Fitting a nanobody to the helices of MIX23

How does a binder cover a surface where greasy and charged side chains sit side by side? Our target, the protein MIX23 from Neoptera, presents a largely helical site that mixes methionine, leucine and isoleucine with acids, amides and lysines. Burying the hydrocarbon can pay, but burying a polar group without a partner has a cost. All structures and binding changes here come from computation, not experiment.

The target sequence is MATTSVQCGDFLEFQDLLKKMRLIDDKIIYMLNTTIPTESFKGQVDPTAQCKDLFQQIESEHAHRERAITKCLNVTKEKVMHMKKLKDNGDESTTLLKNLRKEQNKLRLLQSELNIEEVVRKRTVQVYYERCRGFYKPPHMDT

The starting nanobody is QVQLVESGGGLVQPGRSLRLSCAASGYSISFFGLAWYRQAPGKQRELVASINLLGSTSYADSVKGRFTISRDNGKNTVYLQMNSLKPEDTAVYYCNVGSGSYWGQGTQVTVSS

A model of the two together, with the target as the first chain:
Amino acid sequence: MATTSVQCGDFLEFQDLLKKMRLIDDKIIYMLNTTIPTESFKGQVDPTAQCKDLFQQIESEHAHRERAITKCLNVTKEKVMHMKKLKDNGDESTTLLKNLRKEQNKLRLLQSELNIEEVVRKRTVQVYYERCRGFYKPPHMDT
Amino acid sequence: QVQLVESGGGLVQPGRSLRLSCAASGYSISFFGLAWYRQAPGKQRELVASINLLGSTSYADSVKGRFTISRDNGKNTVYLQMNSLKPEDTAVYYCNVGSGSYWGQGTQVTVSS
């Protein structure tokens, strides 16, 4: 994680970073599907400890990604608001209008990344629940 | 029957380096996230560094750029390389496996001239 100082400048780089960060969910699902069903390799792993650890990782990694997307959304909203004020005050330059349209599109794509994040989280949590309900019930999860 | 044994602590001068090791027995660390915590006298235990299942690392602001956590699943061991040590790094360092499920007994690090 190297304390991901996530920059909101280049959206394609930001999007690639999110894709890499989301690989942890694939690994968690792999661990849930391979380690837990084998009775934790017959005493090599405590399934309660592993389920507790996996849930903590699901929650912390999702929270980290959600914070990064939200921070970038807020930066982008401020840029759009500023450029709209310049336009409303009579600035008709083609550069301003092009940049405004580009930032408005970035805003829409960032909202889409939040929706993707929720889909990823729901998928991971569903597998988690199916595999871990007999071993560990997280304090924040409804029965 | 699950044991975590820390080693590598000691007394060192400011600016020097130490490498902490935490060897696990009784189970494989490859299934868990790993972390190092520290506790200075009169203070609460704080997270220093963590490493997840994919090897991604996270660090407290006070140690970024100076400390490096790593894992060697083949040796069932987690490491903390501590460079450019400062007196404020003085603490008992604890190895943690499984988000609080398993703890070592700690190793003392003292940075003093």

Numbering runs sequentially along each chain, with no antibody scheme. Each trial is compared with the reference, the best design up to that point.

We begin with Y27N and G33R in CDR1. The tyrosine rests on target Q44, and the glycine's backbone hydrogen-bonds to target D53. Together they are predicted to improve binding, and both carry forward. Those contacts survive, while the arginine also lies against target Q57. That added surface may help, though the pair cannot be separated.

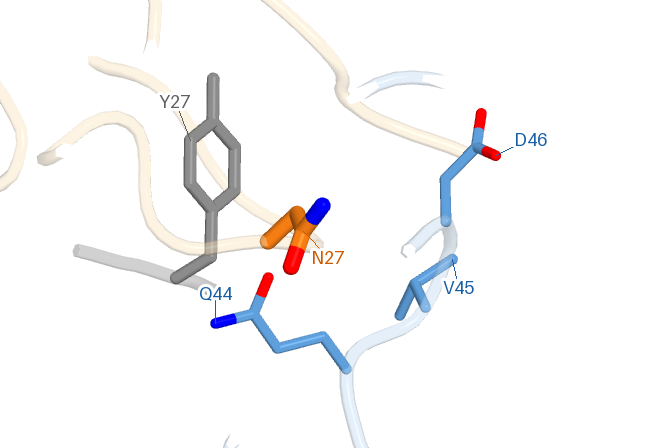
Y27N near target Q44, V45 and D46, with the old side chain gray, the new one orange and the target blue. In every panel, a dashed line is a polar contact in that particular model; a bond that most other predictions lack is treated as absent in the text.

Next come N27I and F32P. The asparagine touches target Q44, and the phenylalanine covers target A49, Q50 and D53. Predicted affinity is lower, so the reference stays. Isoleucine finds target V45, but proline only grazes the helix. Losing the ring's broad face is a likely cost.

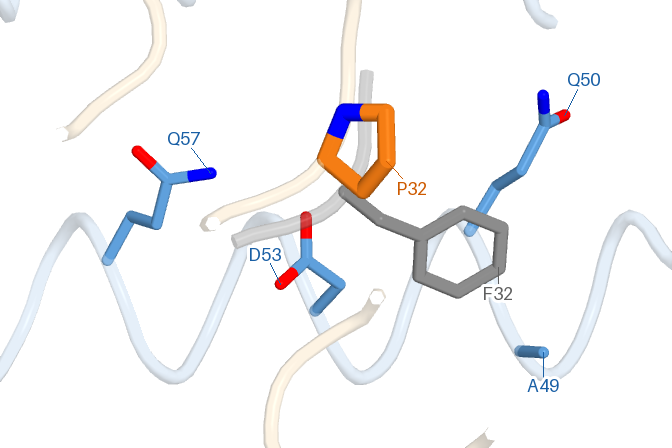
F32P with target A49, Q50, D53 and Q57.

The third trial pairs N27V with F31Y. Again the asparagine is at target Q44, while the phenylalanine lies on target M31 and T35, its backbone bonding to Q50 and Q57. The modelled interaction gets stronger, and we keep both. Valine makes no lasting contact, but tyrosine extends to target V45, and binder S99 settles closer against target D53 and Q56. Better seating of the loops may explain the gain.

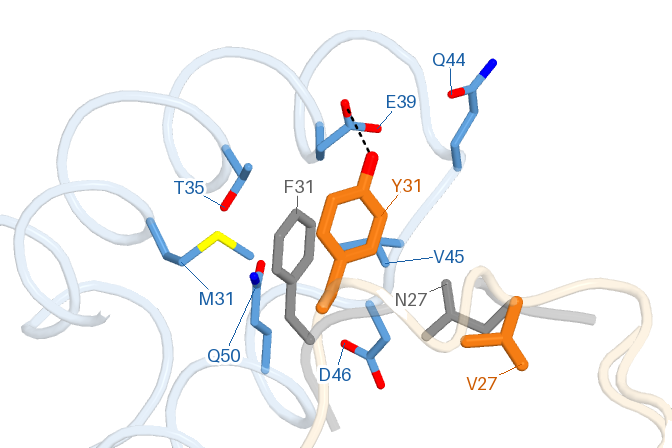
F31Y and N27V with target M31, T35, Q44 and V45.

In CDR2, we try L54V, S56F and S58H. The leucine meets target L23, I24 and K27, while the serines contribute little contact. This combination is predicted to be helpful and becomes the reference. Valine keeps the leucine's partners, phenylalanine reaches target L17 and M21, and histidine lies against target H64 and hydrogen-bonds to E61. Matching a ring to hydrophobic residues and a donor to an acid plausibly enlarges the useful interface, though neither is tested alone.

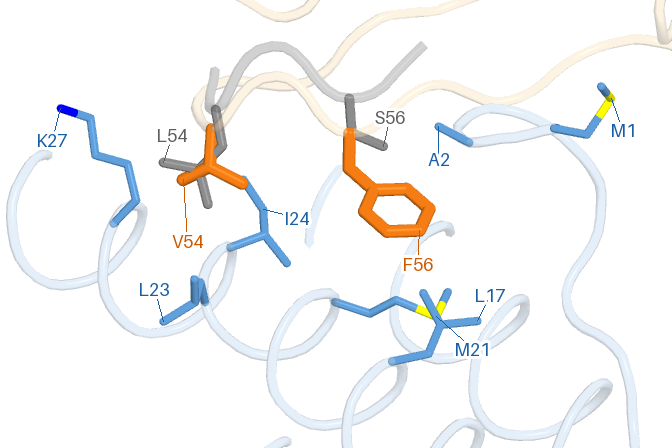
L54V and S56F with target L17, M21, L23, I24 and K27.

Now consider L53E, Y59W and S101L. The leucine nestles against target I24, K27 and Q57, the tyrosine has no regular partner, and the serine brushes target A49 and K52. Predicted affinity is much lower, and no reliable bound arrangement emerges. A carboxylate beside target I24 could be expensive to bury, even with a lysine nearby.

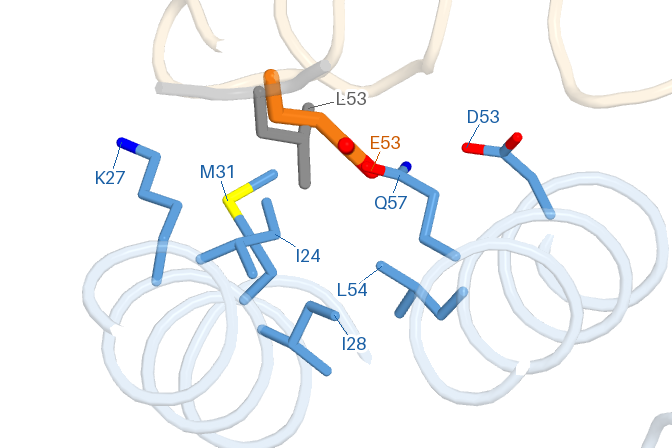
L53E, overlaid on the reference pose, with target I24, K27 and Q57.

Trial six combines F32M with S99H and Y102F in CDR3. Binder F32 spans target V45, A49, Q50 and D53. The serine hydrogen-bonds to target D53 through both backbone and side chain, and the tyrosine touches target A49. The set is predicted to impair binding. Although F102 adds target D46, methionine lets go of V45 and A49, and histidine loses the backbone bond to D53. Either loss could matter.

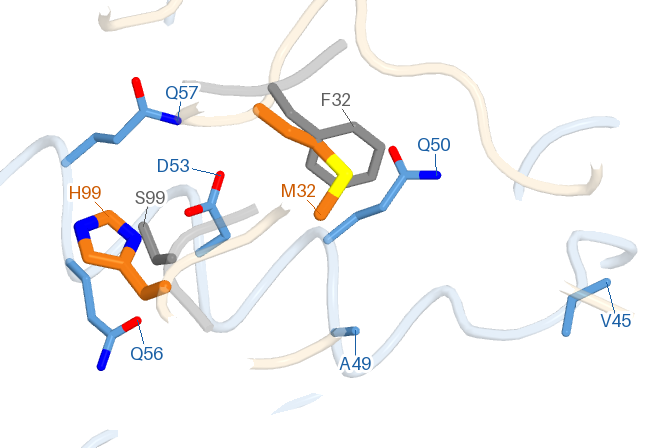
F32M and S99H with target V45, A49, D53 and Q56.

What about R33V, N52D and S101K? The arginine engages target D53 and Q57, the asparagine touches target I24 and hydrogen-bonds to E61, and the serine sits at the margin. The modelled interaction gets far weaker, with no dependable placement on the target. One suspect is aspartate, which replaces a hydrogen-bond donor with a negative charge facing target E61.

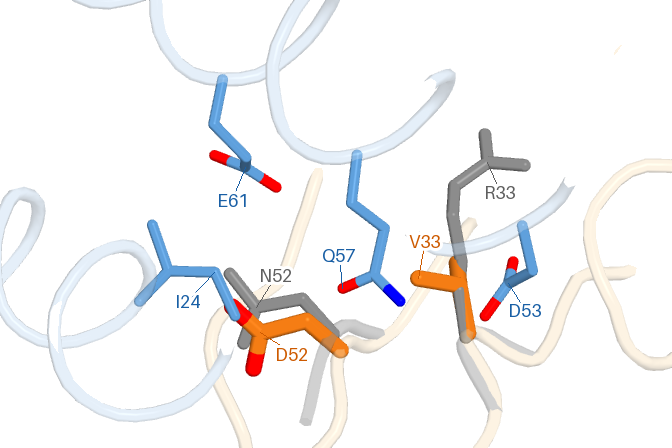
N52D and R33V, overlaid on the reference pose, with target I24, D53, Q57 and E61.

L53F and S99T alter the leucine at target I24, K27 and Q57, and the serine at target D53. They are predicted to be harmful. Phenylalanine gains target I28, and threonine keeps the hydrogen bonds. Elsewhere, however, binder Y31 and F32 leave target V45, and binder H58 loses its bond to E61. Extra bulk may nudge the neighboring loops out of place.

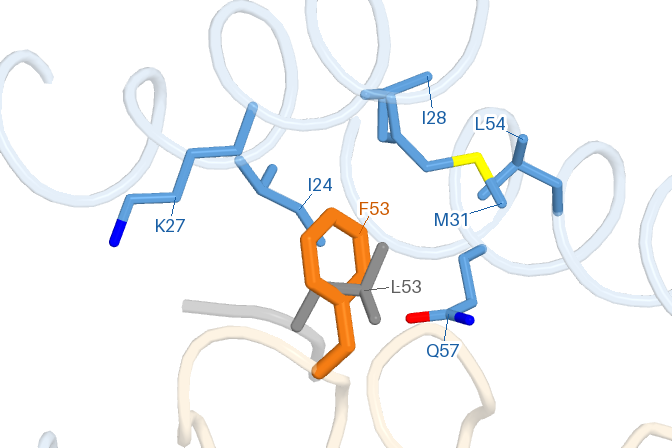
L53F with target I24, K27, I28 and Q57.

Trial nine introduces Y31R, G98S and Y102R. Binder Y31 covers target M31, T35 and V45, the glycine skims target A49 and D53, and Y102 leans on A49. Predicted affinity drops. R31 forms a salt bridge with target E39, and S98 bonds to D53, but binder S99 loses its own bonds there and R102 finds no stable partner. The new polar contacts apparently fail to repay what is lost.

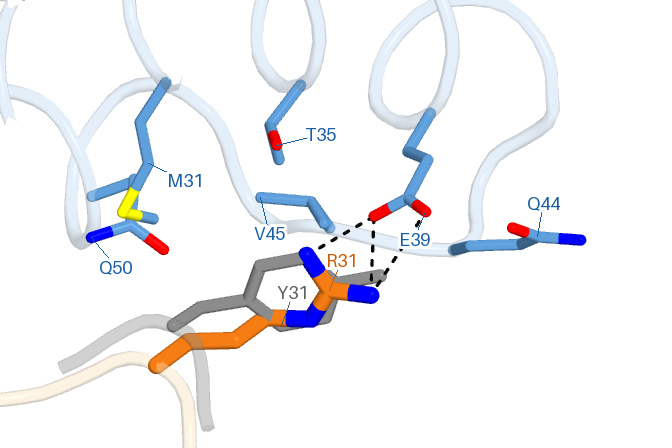
Y31R with target M31, T35, E39 and V45.

S28A and G98Q change a serine with no persistent contact and the glycine near target A49 and D53. The pair is predicted to impair binding severely. Neither newcomer makes much contact, while binder S99 slips off target Q56 and Y102 off A49. These modest losses hardly explain so large an effect, but CDR3 may need glycine's compactness or flexibility.

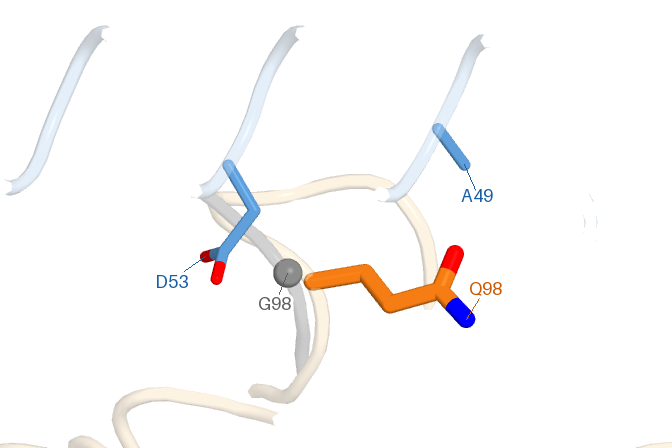
G98Q with target A49 and D53.

With F32L and N52G, we replace the ring stretching from target V45 to D53 and the amide linking target I24 and E61. Binding is predicted to be much weaker, and the complex has no trustworthy pose. Trimming both side chains probably removes support from CDR1 and CDR2 at once.

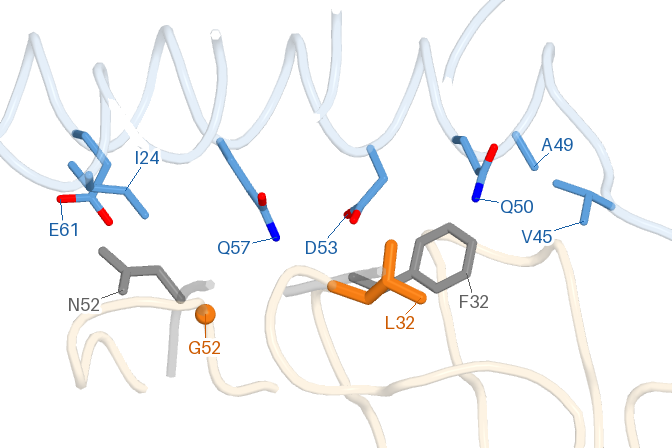
F32L and N52G with target I24, V45, A49, D53 and E61.

Then we have F32W, G98W and Y102F, whose original residues all border target A49, the glycine only lightly. Predicted affinity falls steeply. The nanobody shifts, W32 moves to target M31 and L54, and binder R33 loses its backbone bond to D53. The tryptophans may be too large for the original arrangement.

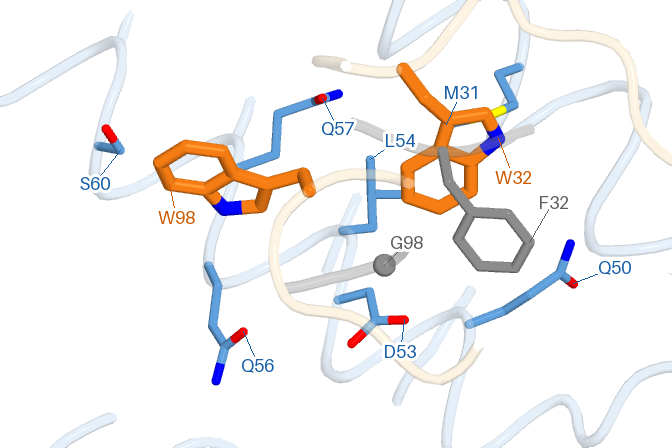
F32W and G98W with target M31, Q50, D53 and L54.

S30T and S99D act on one serine that grazes target M31 and another that bonds to target D53. The modelled interaction weakens. Threonine has no steady partner, and aspartate keeps target Q56 but abandons D53, as we might expect of like charges. Binder Y31 and F32 also lose target V45.

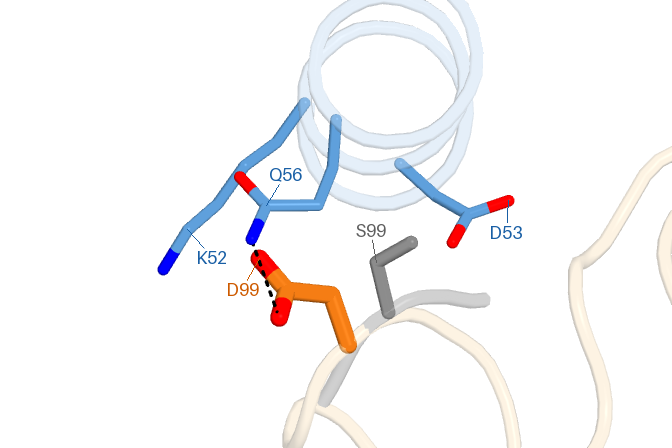
S99D with target K52, D53 and Q56.

Back in CDR1, S30L, Y31M and F32K replace that peripheral serine and the rings that share target V45. These mutations are predicted to be very harmful. Leucine reaches target E39, methionine finds I36 and L54, and lysine hydrogen-bonds to Q44 and Q50. But the pose moves, and binder L53 leaves target I24 and K27. The rings may help position the whole nanobody.

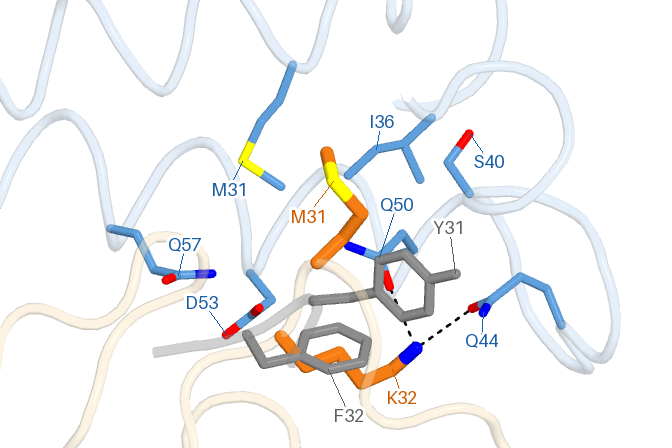
Y31M and F32K with target M31, I36, Q44 and Q50.

Now take L53Y and Y59W, changing the leucine on target I24, K27 and Q57 and a tyrosine outside the steady interface. Predicted affinity is lower. Y53 bonds to the backbone of target K27, and tryptophan reaches target T3 and T4. Yet position 53 gives up I24, and the CDR1 rings lose V45. As with phenylalanine, a ring here seems to gain target I28 while disturbing its neighbors.

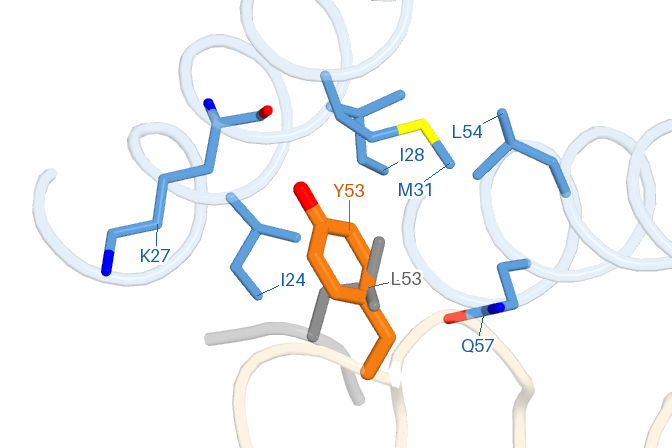
L53Y with target I24, K27, I28 and Q57.

Y31H and H58L exchange the tyrosine on target M31, T35 and V45 and the histidine on target E61 and H64. The exchange is predicted to impair binding. H31 retains target M31 and gains Q50 but misses T35 and V45, while leucine cannot make the side-chain bond to E61. Both positions plausibly contribute.

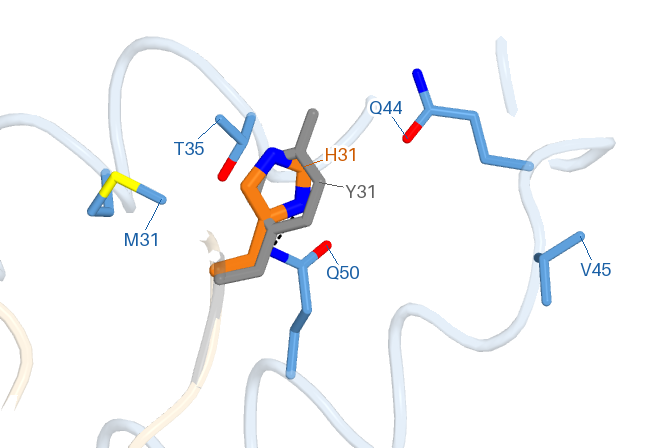
Y31H with target M31, T35, V45 and Q50.

G98K and S99R put positive charges in place of the glycine beside target D53 and the serine bonded to it. The modelled interaction becomes much weaker, leaving no credible binding geometry. Despite the nearby acid, such long side chains may not fit where the loop approaches the helix.

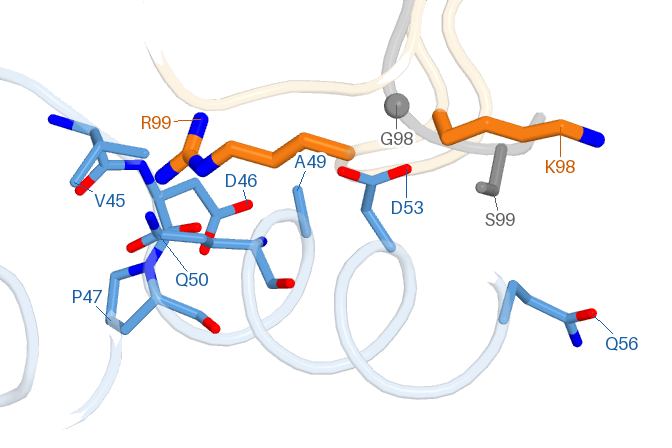
S99R and G98K, overlaid on the reference pose, with target A49, D53 and Q56.

The best design is therefore the one from trial four, carrying Y27V, F31Y, G33R, L54V, S56F and S58H. Its interface is modelled with confidence, and its predicted affinity is far higher than that of the start.

Its sequence is QVQLVESGGGLVQPGRSLRLSCAASGVSISYFRLAWYRQAPGKQRELVASINLVGFTHYADSVKGRFTISRDNGKNTVYLQMNSLKPEDTAVYYCNVGSGSYWGQGTQVTVSS

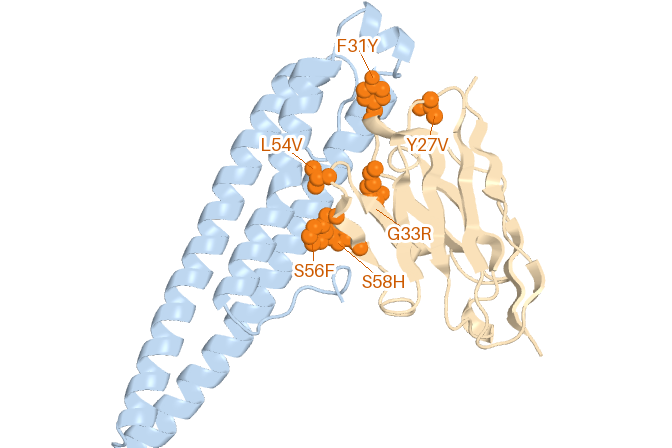
The final complex, with the target pale blue, the binder pale orange and side chains that differ from the start as orange spheres.

So what does this target want? Since mutations always come in groups, the preferences at single positions are inferences. The predictions favor binder Y31 and F32 as an aromatic cover from target M31 to V45 and A49. They favor aliphatic residues at binder 53 and 54 against target I24 and K27, and a ring at 56 on target L17 and M21. For the target's acids, they favor hydrogen-bond donors: binder N52 and H58 for E61, and S99 and the backbone of R33 for D53, with glycine kept at 98.

The predictions argue against acids facing target D53 or E61, a charge or ring at binder 53, bulk at 98 and 99, and replacing F32. A new contact is most promising when it leaves the existing ones in place.